# Replacements in a nanobody against a TtuA-like protein

The surface covered by the nanobody combined an exposed strand, a glycine-rich loop and neighboring helices, with both hydrophobic and acidic patches. It belonged to the 2-thiouridine synthetase TtuA-like N-terminal LIM domain-containing protein from Methanocorpusculaceae.

Target sequence: MKCSRCGNDAVIVQDYAGVALCSRHAAADIEAKAKREVRKCGGITSGEKLFIMGGGSAESHALSTLLSVILAGRRDITFTTDVASATAVVTADTLDDIAEHLLCQVCRGDAAELLAVPEKKTLRPLSVVPRTEVCFYARHHGWTGDCSTQDSSAFCSDIAAFLKTFSADHPSAAYALKRISDQLPDLYLERQNHAV

Starting nanobody: EVQLVESGGGLVQPGGSLTLSCAASGSSISGVNMAWYRQAPGKKRELVAGIAPIDITEYMDSVKGRFTISRDNAKNSVYLQMNSLRAEDTAVYYCAAYVGYKLGRYYTYWGQGTLVTVSS

The two are predicted to dock like this:
Amino acid sequence: MKCSRCGNDAVIVQDYAGVALCSRHAAADIEAKAKREVRKCGGITSGEKLFIMGGGSAESHALSTLLSVILAGRRDITFTTDVASATAVVTADTLDDIAEHLLCQVCRGDAAELLAVPEKKTLRPLSVVPRTEVCFYARHHGWTGDCSTQDSSAFCSDIAAFLKTFSADHPSAAYALKRISDQLPDLYLERQNHAV
Amino acid sequence: EVQLVESGGGLVQPGGSLTLSCAASGSSISGVNMAWYRQAPGKKRELVAGIAPIDITEYMDSVKGRFTISRDNAKNSVYLQMNSLRAEDTAVYYCAAYVGYKLGRYYTYWGQGTLVTVSS
């Protein structure tokens, strides 16, 4: 299979987009998506103090690498190892994490968790990138460990397995769930305000 | 589970140097916030130095210019180089790992501590 952008051998197939990408263009695609997602969520403004929520996973390695790219040349951004002093938190949550969480909470009937908004500004640069592509990006940048997933319960693990199977025939499903997850808290607040 | 083991503490003269090591096991420290804390007798535990996942460092004012935190991902270890040691640096030093999990969850893991004594 050949890269849709250059004709070199492809290493990733993006069924949701109908393209195949070589290593270079796949890494560039991931970086571009992450930069766009950060801008959509308010960006990284001057003087921000970032807490990077990392966990020794492929996702955390990918996030750290990606932030070095995104923040190249920025001297106005500082970091802290103390979440209480941070102006923003940056997490390594992937598209799959967001979609699985949303679906799991819907199936549990947990509206409070479904509508929860973080108290502190939270950036999720990888939240539009599939877990398999995040693993590729981590390995492309020297990760040698497993790309395992961590599940919290048997119930939510069953939901994740369902979504993986469903997405094989419906490549856009996780993106639709992510879109709803982004919109739902604001839509709820708008409805609450109009009721008065 | 992350386990942290500190080493390198001991007795040293004022003006001397010491290197503390923190070996991590159970998980990679790549992409993890790591820190050194210290606690002197009768005092509260305080942050000495921290290192963010992209190797940006943070120091308490009294140790700036004297202490250096560093990370070696290949050895899964964090270090604290302590130079120009003073009596007030005498404390038990603790390594800490601030480990993030999915959807904003995290835990702080602590080592058992290593004693540093600065005395004539």
């Amino acid at each position: 299979m050949k890269c849709s952008r250059c004709g070199n051998d492809a290493v990733i197939v993006q069924d949701y987009a109908g393209v195949a990408l070589c290593s270079r263009h796949a890494a560039a695609d991931i970086e571009a998506k992450a930069k766009r997602e950060v801008r959509k969520c308010g960006g990284i403004t001057s003087g921000e103090k970032l807490f990077i929520m990392g966990g020794g996973s492929a996702e955390s390695h990918a996030l750290s690498t990606l932030l070095s790219v995104i923040l190249a040349g920025r001297r106005d951004i500082t970091f802290t190892t103390d979440v209480a002093s941070a102006t923003a938190v940056v997490t390594a949550d992937t598209l799959d994490d967001i979609a699985e969480h949303l679906l799991c909470q819907v199936c549990r009937g947990d509206a409070a968790e479904l509508l929860a908004v973080p108290e502190k500004k939270t950036l999720r640069p990888l939240s539009v990138v599939p877990r398999t592509e995040v693993c590729f990006y981590a390995r492309h940048h020297g990760w040698t460990g497993d790309c395992s997933t961590q599940d919290s319960s048997a119930f939510c693990s069953d939901i994740a397995a369902f979504l993986k199977t469903f997405s094989a025939d419906h490549p856009s499903a996780a993106y639709a769930l992510k879109r709803i997850s982004d919109q739902l808290p604001d839509l709820y607040l708008e409805r609450q305000n109009h009721a008065v | 589970e992350v386990q942290l083991v500190e080493s390198g503490g001991g007795l040293v003269q004022p003006g001397g140097s010491l290197t503390l090591s923190c070996a991590a096991s159970g998980s990679s420290i790549s992409g993890v916030n790591m820190a050194w804390y210290r606690q002197a007798p009768g005092k509260k535990r305080e942050l000495v130095a921290g290192i963010a996942p992209i190797d940006i460092t943070e120091y308490m004012d009294s140790v700036k210019g004297r202490f250096t935190i560093s990370r070696d991902n290949a050895k899964n270890s964090v270090y604290l180089q302590m130079n120009s040691l003073r009596a007030e640096d005498t404390a038990v030093y603790y390594c800490a790992a601030y480990v993030g999990y999915k959807l904003g969850r995290y835990y702080t893991y602590w080592g058992q501590g290593t004693l540093v004594t600065v005395s004539s």

Residues are numbered sequentially along each chain, not by an antibody scheme, and CDR1 to CDR3 are the binder's three binding loops. Every structure and effect on binding came from computation rather than experiment. All replacements were in the binder, made on the current lead, which was initially the starting nanobody.

1. The first design replaced I with T at position 51 in CDR2, where the isoleucine only grazed target T81. Predicted binding was about the same, and the lead was kept. Threonine grazed the same residue, suggesting that this side chain contributed little to the interface.

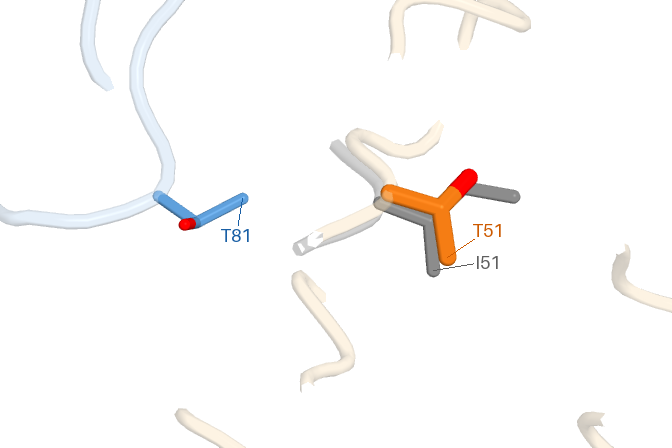
I to T at position 51 beside target T81, with the old side chain gray, the new one orange and target residues blue. Here and below, any dashes link polar atoms that lie close in one sampled model; the discussion ignores those that don't recur across predictions.

2. I to T at position 54 changed a CDR2 residue that rested against target I52, S64 and F79. Introducing it lowered the predicted affinity, and it was dropped. Threonine kept only a faint contact with target S64, so it was probably too small and polar for this largely hydrophobic patch.

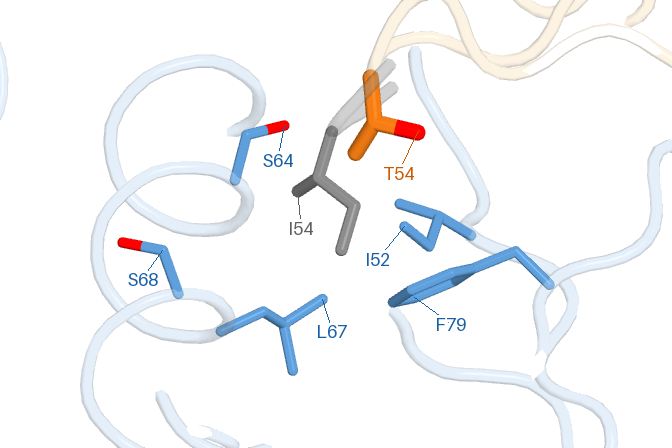
I to T at position 54, with target I52, S64 and F79.

3. This design combined G to R at position 100 with Y to T at position 106, both in CDR3. The glycine shared a backbone hydrogen bond with target G54, and the tyrosine lay against target M53 and V83. As modeled, the pair impaired binding and was set aside. Arginine formed a salt bridge with target D93 but approached the like-charged target R124. The G54 bond, the V83 contact and a backbone hydrogen bond from binder L103 to target D93 all disappeared, so either replacement could have been responsible.

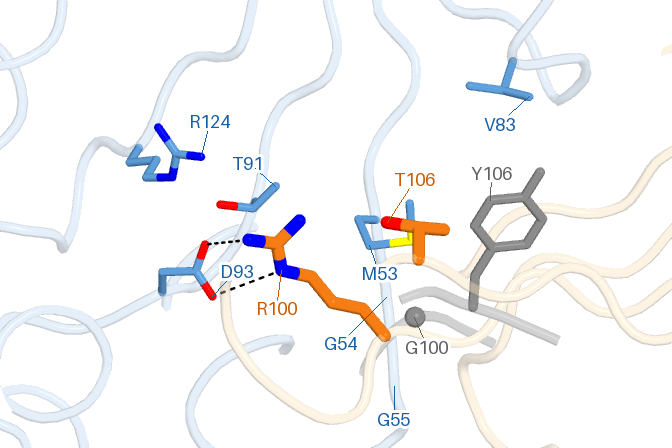
G to R at position 100 and Y to T at position 106, with target M53, V83, D93 and R124.

4. P to A at position 53 came with G to D at position 104. The proline touched target I52, while the glycine brushed target M53 and D93. The prediction was for worse binding, and neither was kept. Alanine still reached I52. Aspartate made a salt bridge with target R124 but sat near the negative D93. Charge repulsion or the loss of proline's rigidity might have explained the decline.

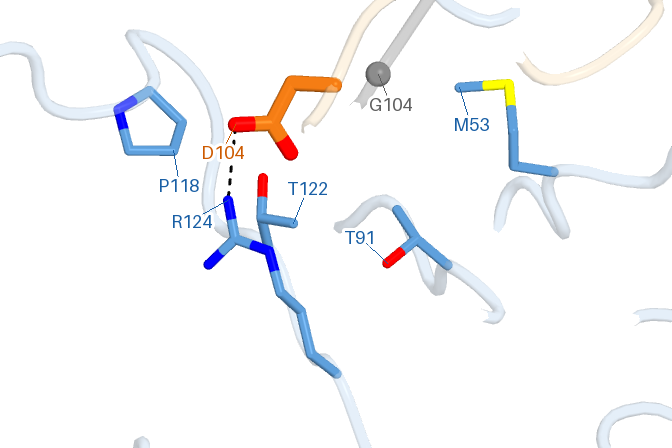
G to D at position 104, with target M53, P118 and R124.

5. I to D at position 51 was paired with G to D at position 104, both sites of only glancing contact. Following these replacements, the modeled complex was about equally stable, and the lead stood. Binder D104 again touched target P118 and paired with target R124, now without the close approach to D93. This hinted that losing the proline had mattered in design 4, though it did not isolate that effect.

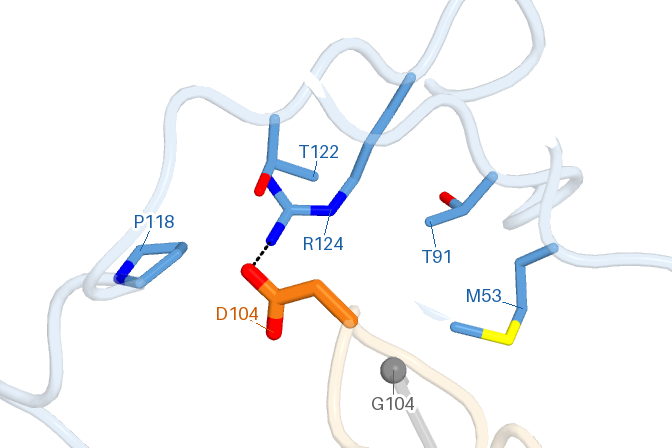
G to D at position 104, with target T91, P118 and R124.

6. This design carried N to F at position 33 and G to A at position 100. The CDR1 asparagine contacted target F51 and T81 and hydrogen-bonded to the backbone of target I52, while the glycine bonded to target G54. The binder was predicted to be far looser than the current lead and was discarded. It could not be placed reliably on the target, leaving its contacts unknown. A bulky ring unable to make asparagine's hydrogen bond was one plausible cause.

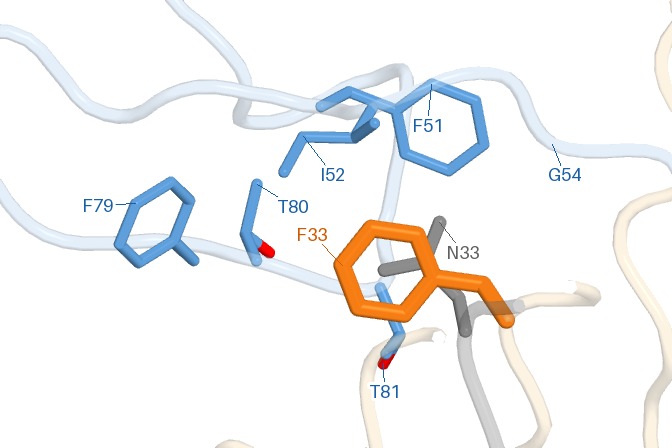
N to F at position 33, with target F51, I52 and T81.

7. G to A at position 31 altered a CDR1 residue that skimmed target G54, G55, S60 and S64. Predicted binding after this replacement was far stronger, and the design became the current lead. The new methyl group settled against target S60, although binder Y98 lost contact with target F51. Alanine probably filled a small gap and may also have steadied the loop.

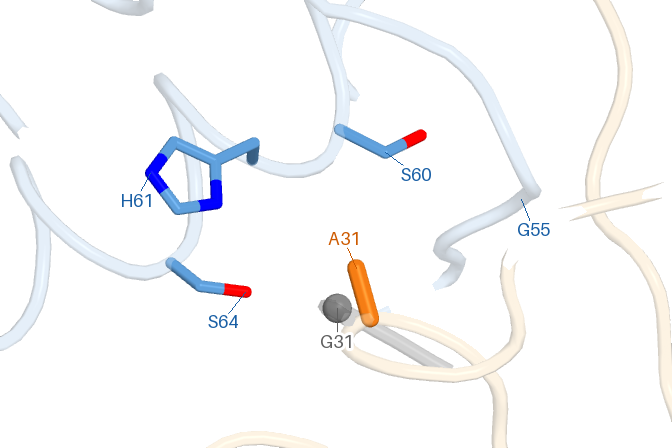
G to A at position 31, with target G55, S60, H61 and S64.

8. A to N at position 31 was combined with I to G at position 56. The alanine touched target S60, and the isoleucine leaned on target F79. Introducing both raised the predicted affinity, and both were carried forward. Asparagine kept the S60 contact and hydrogen-bonded to target H61 and S64, while glycine gave up most of the F79 contact. The new bonds to the polar helix face seemed the likelier benefit, but neither replacement was tested alone.

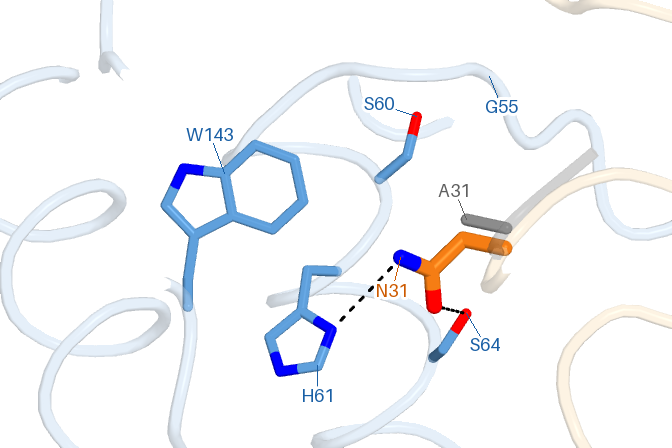
A to N at position 31, with target S60, H61 and S64.

9. I to N at position 51 accompanied Y to R at position 101. The isoleucine grazed target T81, and the CDR3 tyrosine rested on target D151. In the model, the pair greatly impaired binding, so the lead stayed. Arginine found a salt bridge with target E113, but the whole binder shifted, and its N31 lost hold of target S60 and H61. Since position 51 had tolerated other polar residues, suspicion fell mainly on position 101.

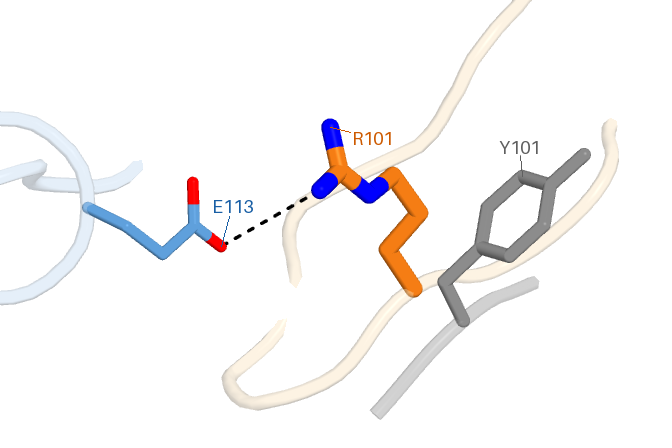
Y to R at position 101 with target E113, the old binder laid onto the new pose.

10. This design made two CDR2 replacements, I to W at position 54 and E to Y at position 58. The isoleucine contacted target I52, S64 and F79, and the glutamate hydrogen-bonded to target T80 and T81. The computed verdict was far worse, and both were dropped. Tryptophan additionally reached target L67 and L71, but tyrosine made no lasting contact. Losing glutamate's hydrogen bonds probably hurt, although the large indole might also have crowded its site.

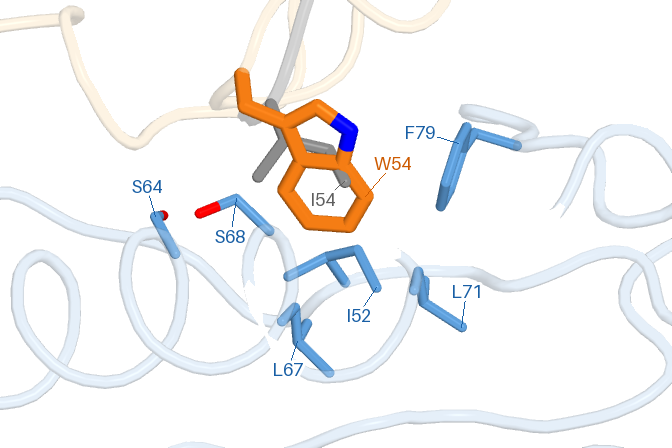
I to W at position 54, with target I52, L67, L71 and F79.

11. A to S at position 52 came with Y to I at position 98. The alanine lay against target F79, and the tyrosine now touched target T81. Following these replacements, the complex was predicted to be more stable, making this the current lead. Serine kept the F79 contact, isoleucine met target F51, and binder N31 gained a backbone hydrogen bond with target G55. A compact hydrophobic side chain may have suited the F51 ring, though the gain belonged to the pair.

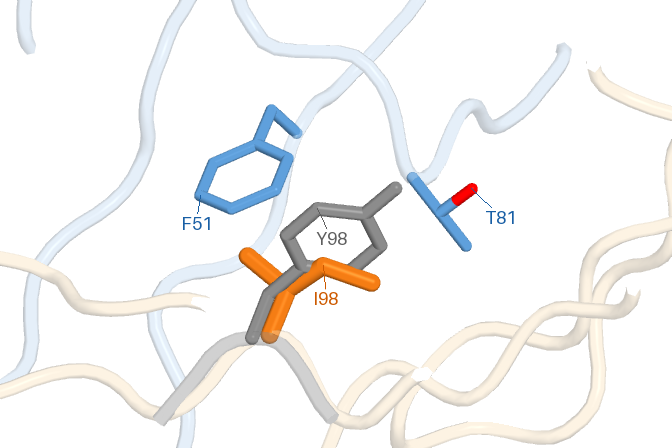
Y to I at position 98, with target F51 and T81.

12. G to A at position 100 was made alone, at the residue whose backbone bonded to target G54. The binder was predicted to be on par with the current lead, which was retained. Alanine preserved the bond and touched target M53, while binder N33 lost contact with target F51. Tolerance of this methyl group, albeit in a newer lead, pointed to the phenylalanine as the main problem in design 6.

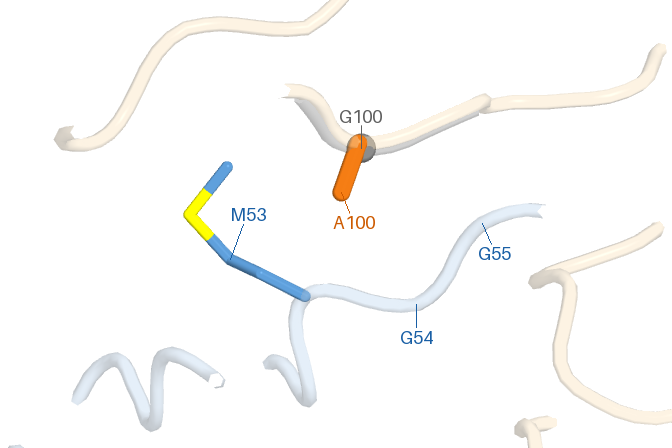
G to A at position 100, with target M53, G54 and G55.

13. S to G at position 52 and P to I at position 53 changed neighbors that touched target F79 and I52, respectively. Predicted binding was weaker, and neither was kept. Isoleucine reached target I52, G54 and S64, but glycine lost F79. Adding a glycine while removing a proline may also have loosened CDR2, consistent with design 4.

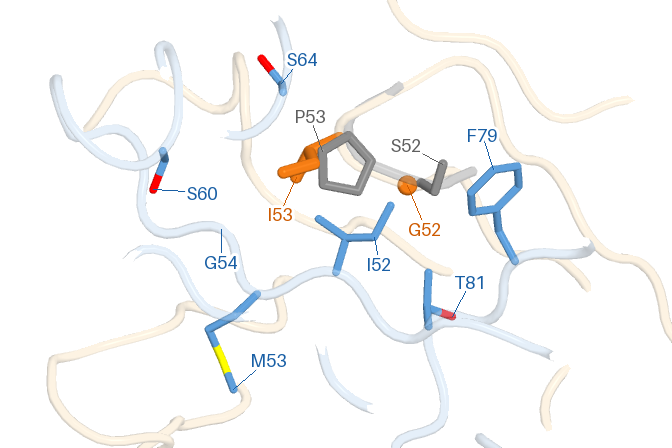
S to G at position 52 and P to I at position 53, with target I52, S64 and F79.

14. G to S at position 56 was paired with G to Y at position 100. The first glycine brushed target F79, and the second bonded to target G54. Introducing them lowered the expected affinity, leaving the lead unchanged. Serine contacted F79, and tyrosine kept the backbone bond while adding a hydrogen bond to target D93. However, binder N31 lost its bond to target G55, and binder S52 left F79. The added bulk may have nudged the neighboring loops out of place.

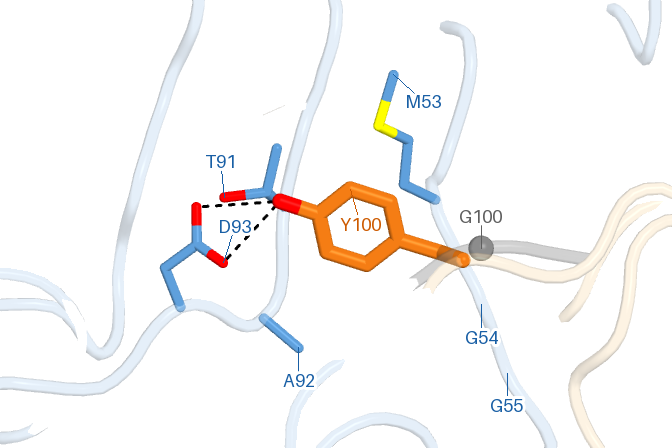
G to Y at position 100, with target M53, G54, T91 and D93.

15. S to T at position 27 came with I to L at position 54. The serine skimmed target G56, while the isoleucine sat among target I52, S64, L67 and F79. As modeled, the pair left binding essentially unaffected and was not adopted. Threonine remained peripheral. Leucine kept isoleucine's contacts and added target S68, although binder N31 lost its bond to target G55. A similarly sized hydrophobic residue apparently served about as well.

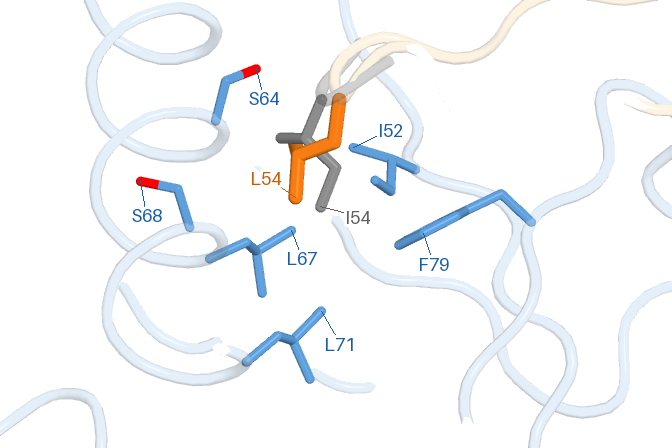
I to L at position 54, with target I52, L67, S68 and F79.

16. This design combined K to P at position 102 with L to M at position 103. The lysine touched target D151 and formed a salt bridge with target D97, near the positive target R131. The leucine contacted target H101 and bonded through its backbone to target D93. The prediction showed no clear difference, and the lead stood. Proline touched target D97 and Q150, while methionine kept leucine's interactions and also reached target D97 and I98. Binder Y106 lost target M53. Added packing and relief from repulsion may have offset the lost interactions.

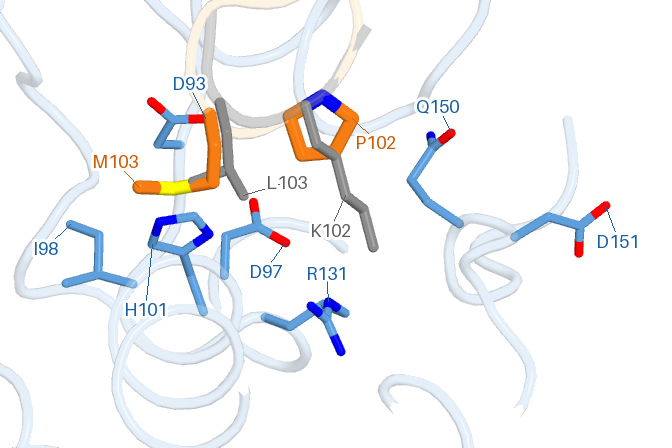
K to P at position 102 and L to M at position 103, with target D93, D97, H101 and R131.

The best design overall was design 11, predicted to bind far better than the start, with a confidently modeled interface. Its net replacements were G to N at position 31, A to S at position 52, I to G at position 56 and Y to I at position 98.

Final sequence: EVQLVESGGGLVQPGGSLTLSCAASGSSISNVNMAWYRQAPGKKRELVAGISPIDGTEYMDSVKGRFTISRDNAKNSVYLQMNSLRAEDTAVYYCAAIVGYKLGRYYTYWGQGTLVTVSS

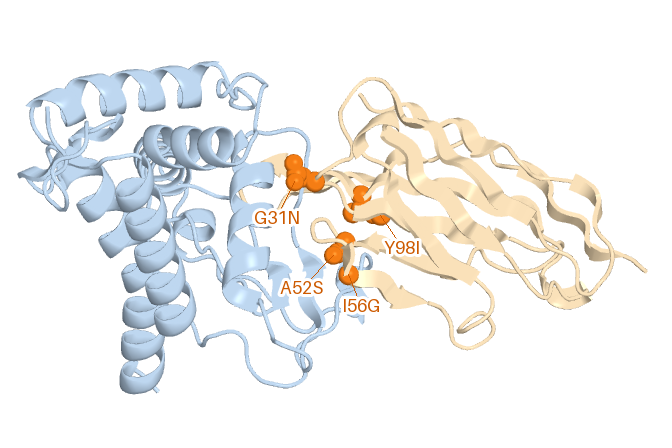
The whole final complex, with the target pale blue, the binder pale orange and the side chains that differ from the start as orange spheres.

Against this target, the predictions favored hydrogen bonds flanked by compact hydrophobic side chains. Binder position 31 benefited from having a side chain, with asparagine bonding to target H61 and S64 in the best design. Binder N33 and E58 appeared to be polar anchors, the first on the backbone of target I52 and the second on target T80 and T81. Between them, the models favored proline at position 53 and isoleucine or leucine at 54, facing target I52 and F79.

In CDR3, the favored arrangement had isoleucine at 98 against target F51, glycine or alanine at 100 beside target G54, and tyrosines retained at 101 and 106. Positions 27, 102 and 103 seemed more forgiving. The predictions argued against threonine at 54 and, less directly because the replacements came in pairs, against bulk at 33 or 100, a more flexible CDR2 around 53, or arginine at 101. Extra contacts and salt bridges did not improve predicted binding when established hydrogen bonds were lost along the way.